# A nanobody against a Shewanella antibiotic biosynthesis monooxygenase

The surface this nanobody covers is mainly one face of a helix, where a small hydrophobic patch lies among charged and polar side chains, together with part of a nearby strand. It belongs to an antibiotic biosynthesis monooxygenase from an unclassified Shewanella, and the sequence may represent a single domain.

Target sequence: MNKVTLTGYILVPEAELKAVIEALKVHSQLTKQEPGCLSFSVTQDASNPFKFYVSETFKNQQAFDHHQQRTSHSNWALVSKNVSRHYQFNSLIKD

Starting nanobody: QVQLQESGGGLVQAGGSLRLSCVASGRGANTDTMVWFRQAPGKERKFVAAIAGSSTYYAESVKGRFTISRDNAKNTVHLQMNSLKPEDTAVYYCHSMDWQTLEEYWGKGTQVTVSS

A model of the two together, with the target as the first chain:
Amino acid sequence: MNKVTLTGYILVPEAELKAVIEALKVHSQLTKQEPGCLSFSVTQDASNPFKFYVSETFKNQQAFDHHQQRTSHSNWALVSKNVSRHYQFNSLIKD
Amino acid sequence: QVQLQESGGGLVQAGGSLRLSCVASGRGANTDTMVWFRQAPGKERKFVAAIAGSSTYYAESVKGRFTISRDNAKNTVHLQMNSLKPEDTAVYYCHSMDWQTLEEYWGKGTQVTVSS
């Protein structure tokens, strides 16, 4: 089975920045501890405080689906409902 | 580097209470975002509670029974565990991550055992 990689960025509404940052920190710690999460990185843009670069890699599609299921029922889903997401999904094909 | 040390675990009867502490020390240590996980024998590590800034978060299984709080003056985060049940038996770990560098820090864990 092939690794699943998600990369891109999010844009956070100005009024929601503090709440989103707080929730994002917890979301990151929980994601990094999920079985099958190989890497997780979120970095605030140096010039635009409302933009965050995201990179995630999961062992396989099943691990990614489990991650999506967990996050859809989490506090992160609620707090981030107005965040715009600009993602690319890549599946690395193994021989 | 940042070190985390848990304390406050022990043996308690069902219905009892324990208060766990996690002290952060070392260069760059802070308690802005701290997560408690627990791991029972043979089980995967599970989320318990988190504090980030002024916000708190709880796993459904502990809501109403556990309270997470911060004492910034002592770089300490507490987990007040009330109405303990045998299913709460686990090693409890505190975890932090440096938001800038993404370095992760774990305590060594503290054993909580709840007898029926």

All structures and effects on binding described here are computed rather than measured. Residues are numbered sequentially along each chain, not by an antibody scheme.

In the starting model, the nanobody's CDR2 and framework cover Val26 and Leu30 of the target, while CDR1 Asp32 forms a salt bridge with target Lys25. CDR3 spans the helix and reaches the strand. Each candidate carries one substitution in the nanobody and is compared with the baseline, the best design up to that point.

## The base of CDR3 and the CDR2 turn

S96N alters a CDR3 serine that only grazes target Gln29. In our computational screen, it is predicted to weaken binding, and the serine stays. The variant has no reliable pose, and so marginal a contact does not explain the loss.

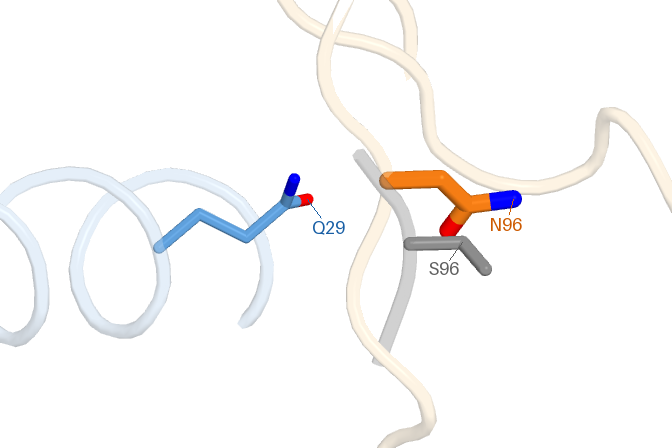
S96N beside Gln29, with the old side chain in gray, the new one in orange and target residues in blue. These views use one predicted model apiece and draw its polar contacts as dashes; a bond that most other predictions lack is treated as absent in the text.

S54G removes a CDR2 side chain that just reaches target Glu22. The modelled interaction loses strength against the baseline, which is retained. No dependable pose emerges, but glycine may make the turn too flexible.

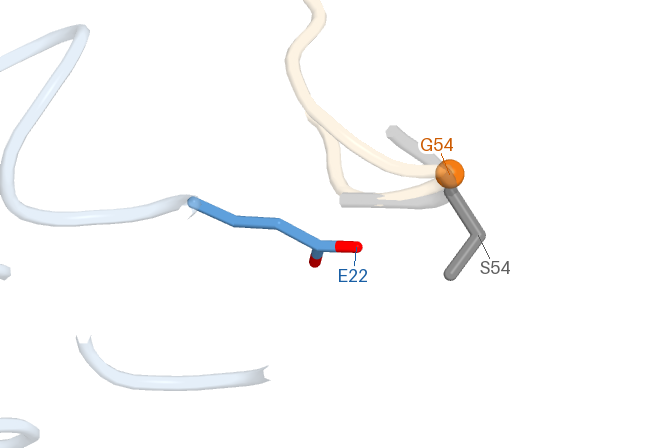
S54G near target Glu22, with the variant laid onto the earlier design's pose.

The nanobody's neighboring Ser55 forms a hydrogen bond with target Glu22. When it comes to its replacement, S55G, predicted binding gets worse, and the candidate is dropped. The complex is uncertain, but glycine has no hydroxyl to offer the glutamate, which is a plausible cost.

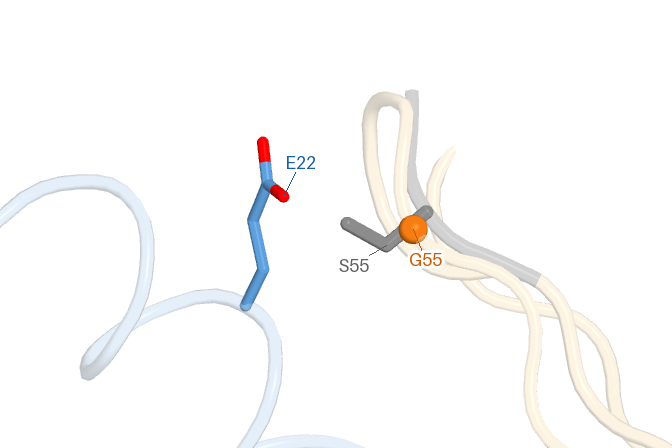
S55G and target Glu22.

S54R puts a long, positive side chain in place of the serine that brushes target Glu22. Under this substitution, predicted affinity goes down, and the baseline stands. Arginine might pair with a glutamate, but no convincing pose supports this, and repulsion from nearby target Lys18 may count against it.

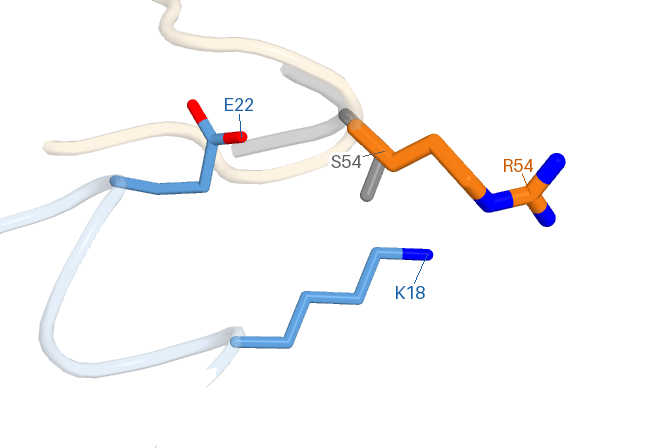
S54R with target Lys18 and Glu22.

S54D gives the same lightly engaged position a short, negative side chain. Taken on its own, it appears to favor binding in the model, and it enters the baseline. Asp54 forms a salt bridge with target Lys18 and a backbone hydrogen bond with Glu22. These gains presumably outweigh the like charge of Glu22 close by, and pairing with the lysine would explain why an acid fares better than arginine.

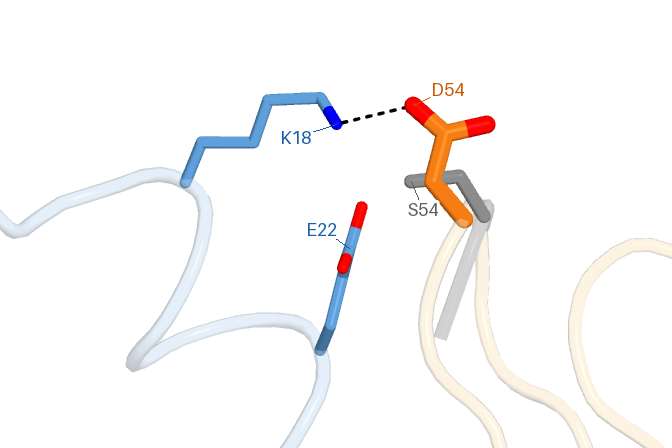
S54D with target Lys18 and Glu22.

## The strand and the helix face

L102E introduces an acid where a CDR3 leucine rests against Ser41 on the target's strand. The screen predicts much weaker binding, so leucine is kept. The variant cannot be placed with confidence. A carboxylate is costly to withdraw from water, and this site probably needs nonpolar packing.

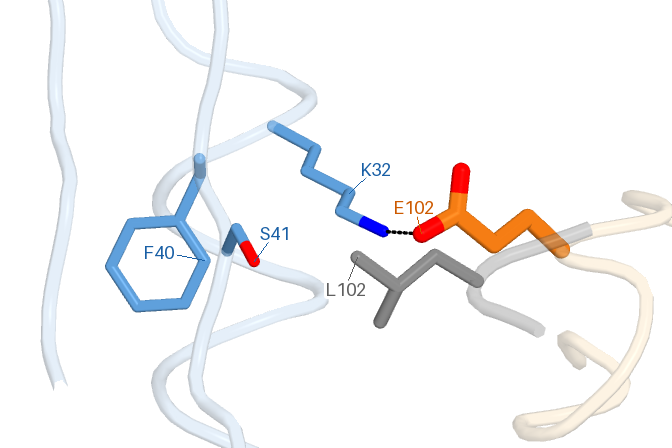
L102E with target Lys32, Phe40 and Ser41.

Y57H exchanges the CDR2 tyrosine lying on target Ala23, Val26 and Asn75 for a smaller ring. The computed interaction loses considerable strength, and the baseline is unchanged. The pose is unresolved, but the more polar imidazole is likely a poor cover for alanine and valine.

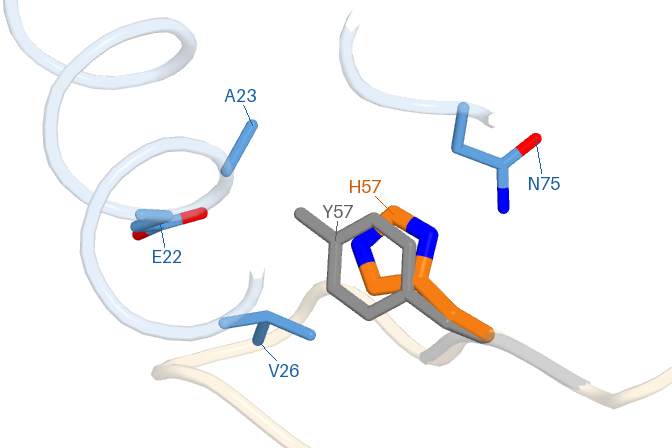
Y57H, laid onto the earlier design's pose, with target Glu22, Ala23, Val26 and Asn75.

S55D replaces the serine hydrogen-bonded to target Glu22 with an acid. Here predicted binding gets much worse, and the candidate is set aside. With no trustworthy pose, the likely reason is that a hydrogen-bond donor gives way to a negative charge, next to both target Glu22 and the nanobody's own Asp54.

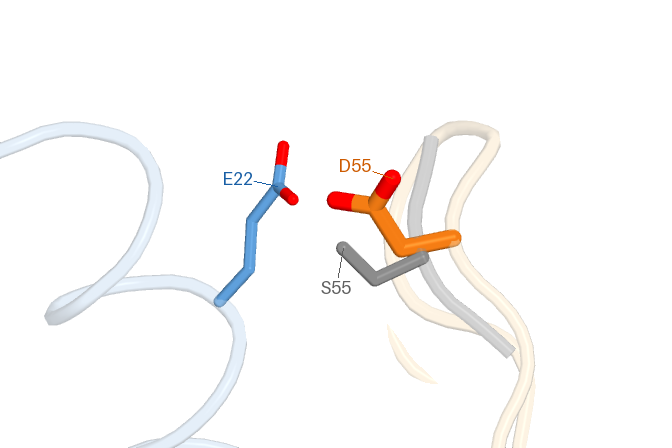
S55D near target Glu22, with the variant laid onto the earlier design's pose.

M97W enlarges a CDR3 methionine that fits against target Ser28, Gln29 and Lys32. Under M97W, expected affinity falls sharply, so methionine remains. The model settles on no clear arrangement. A rigid indole may be unable to follow the helix surface as a flexible chain can.

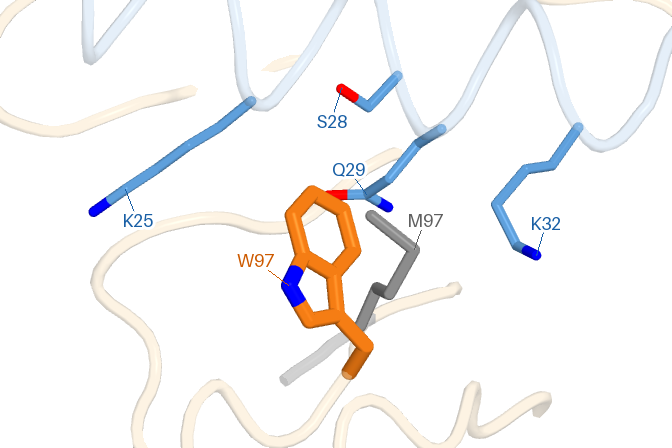
M97W, laid onto the earlier design's pose, with target Lys25, Ser28, Gln29 and Lys32.

Y57F removes only the hydroxyl from the ring covering target Ala23, Val26 and Asn75. On its own, it appears to favor predicted binding and is carried forward. Phe57 keeps the same partners, and nanobody Ser55 gains a backbone hydrogen bond with target Glu22. Together with the histidine result, this suggests that the patch prefers a fully nonpolar ring.

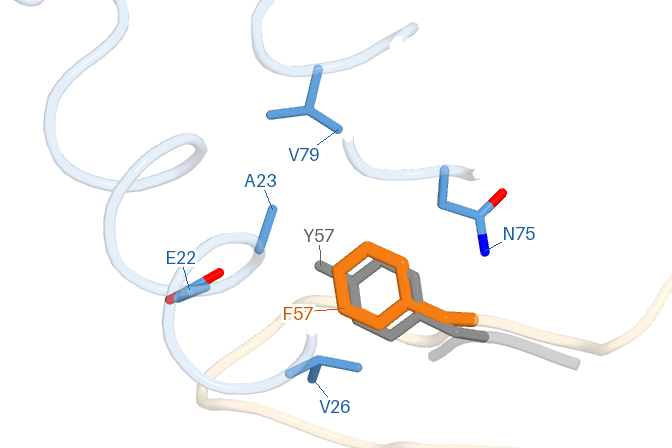
Y57F with target Glu22, Ala23, Val26, Asn75 and Val79.

A52S adds a hydroxyl to a CDR2 alanine packed against target Glu22. In the screen, it is predicted to weaken binding greatly and is not kept. No reliable pose results. Although serine could bond to a glutamate, there may be too little room for the added oxygen.

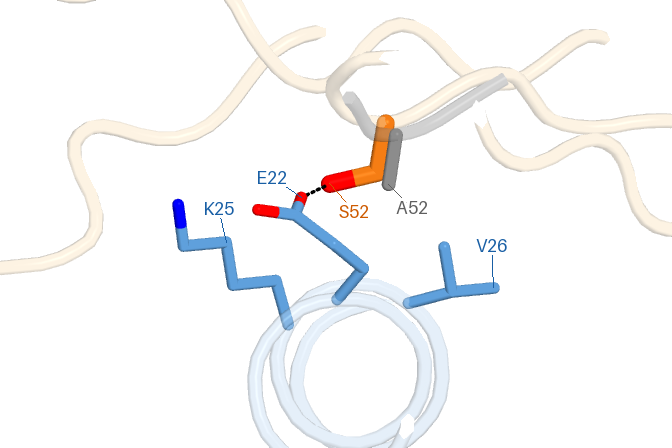
A52S with target Glu22, Lys25 and Val26.

## The CDR3 tip and the CDR2 flank

W99Q replaces the CDR3 tryptophan that lies against target Leu24 and Lys25 in the current baseline. The modelled interaction is far weaker, and tryptophan is retained. The variant's placement is uncertain, but glutamine probably cannot match the indole's coverage of the leucine and the lysine's aliphatic stem.

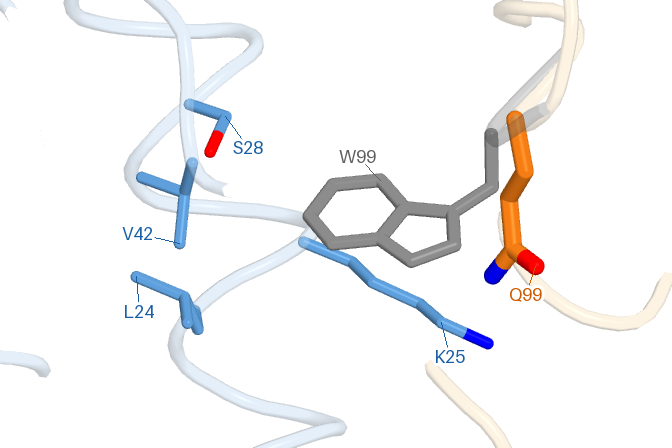
W99Q, laid onto the earlier design's pose, with target Leu24, Lys25, Ser28 and Val42.

L102F makes an aromatic residue of the leucine, which in this baseline only skims target Lys32. With this change, predicted binding gets much better, and the candidate becomes the baseline. Phe102 lies along target Phe40, Ser41 and Val42. Nanobody Thr33 and Val35 gain packing with target Lys25 and Leu30, respectively, while Glu104 loses its hydrogen bond to target Gln33. The ring seems to supply broad nonpolar contact with the strand, which neither leucine nor glutamate offers.

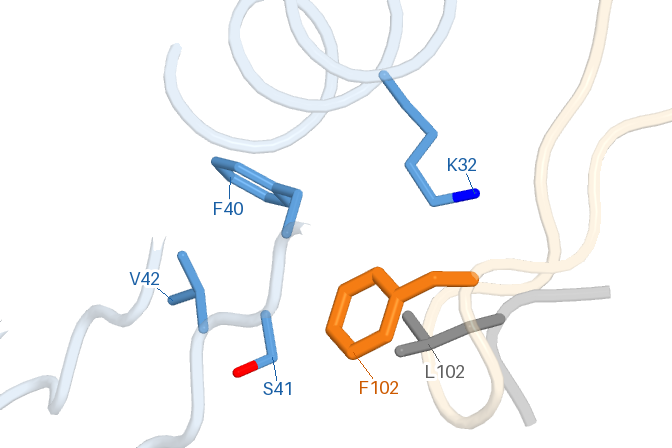
L102F with target Lys32, Phe40, Ser41 and Val42.

A50S places a hydroxyl on the CDR2 alanine that touches target Val26. Under A50S, computed affinity drops steeply, and alanine stays. The pose is poorly defined, but a polar group pressed against valine would likely lack a hydrogen-bond partner.

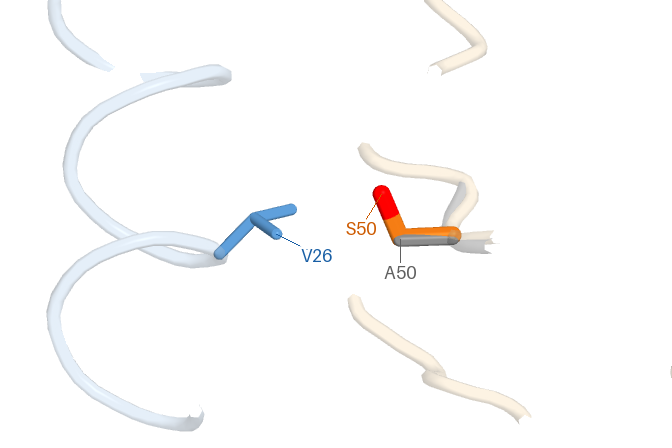
A50S near target Val26, with the variant laid onto the earlier design's pose.

M97Y sets a phenol ring where methionine meets target Ser28, Gln29 and Lys32. Taken alone, it appears strongly to disfavor binding in the model and is discarded. As with tryptophan, no credible pose is found, which suggests that this site accommodates rigid rings poorly.

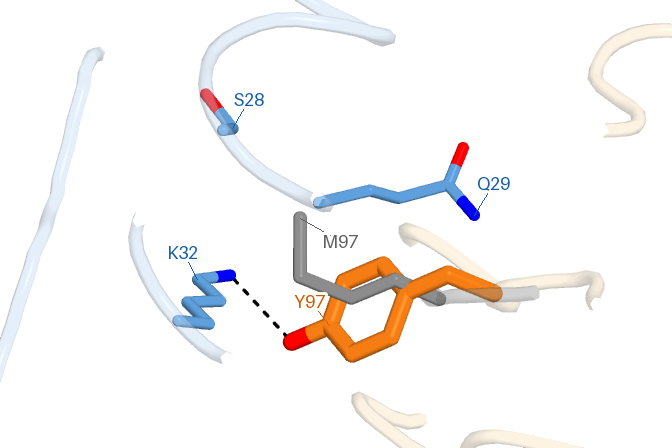
M97Y with target Ser28, Gln29 and Lys32.

W99D substitutes a small acid for the tryptophan, which now contacts target Leu24, Lys25 and Val42. The screen predicts a large loss of binding, and the baseline holds. Asp99 scarcely reaches Lys25 and forms no salt bridge. Nanobody Val35 and Trp106 also lose their packing on target Leu30 and Gln33, respectively, so the indole may help seat the wider interface.

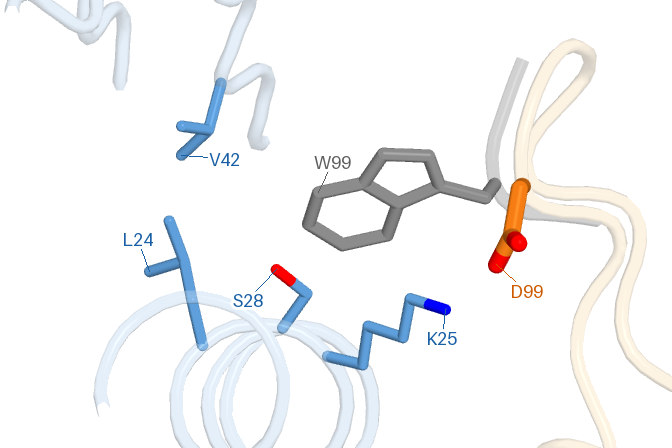
W99D with target Leu24, Lys25, Ser28 and Val42.

G53Y adds a large ring to a CDR2 glycine in faint contact with target Glu22. The predicted interaction loses much of its strength, and glycine is kept. Without a dependable pose, crowding against the helix cannot be distinguished from strain in the turn.

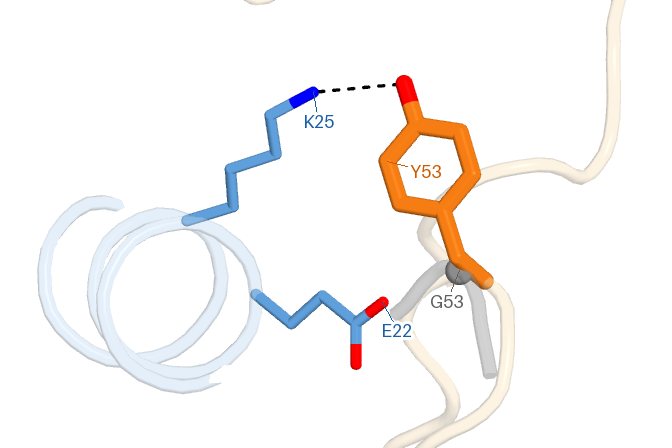
G53Y with target Glu22 and Lys25.

## The interface as a whole

The best design is S54D/Y57F/L102F. It has a confidently modelled interface and is predicted to bind much better than the starting nanobody.

Final nanobody: QVQLQESGGGLVQAGGSLRLSCVASGRGANTDTMVWFRQAPGKERKFVAAIAGDSTFYAESVKGRFTISRDNAKNTVHLQMNSLKPEDTAVYYCHSMDWQTFEEYWGKGTQVTVSS

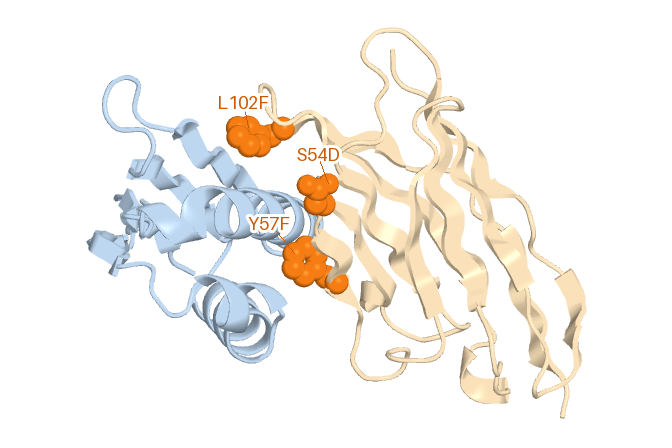
The final complex, with the target in pale blue, the nanobody in pale orange and side chains that differ from the start as orange spheres.

The predictions favor nonpolar aromatic side chains at three nanobody positions. Phe102, which brings the largest predicted gain, covers target Phe40 to Val42. Trp99 covers target Leu24, Lys25 and Val42, and Phe57 covers Ala23, Val26 and Asn75. Elsewhere they favor less bulk: flexible Met97 along the helix, alanine at positions 50 and 52, and glycine at 53.

Polar groups appear to help where they have a specific partner, with Asp54 facing target Lys18 and Ser55 facing Glu22. The nanobody's salt bridges from Asp32 to Lys25 and Glu104 to Lys32, His95 bonding to Gln29, and framework packing on Leu30 and Gln33 also carry the modelled interface, although none is tested by substitution.

The predictions argue against polar or charged replacements at positions 50, 52, 57, 99 and 102, and against large rings at 53 and 97. They also disfavor asparagine at 96, glycine at 54 or 55, arginine at 54, and an acid at 55, directly opposite the target's Glu22.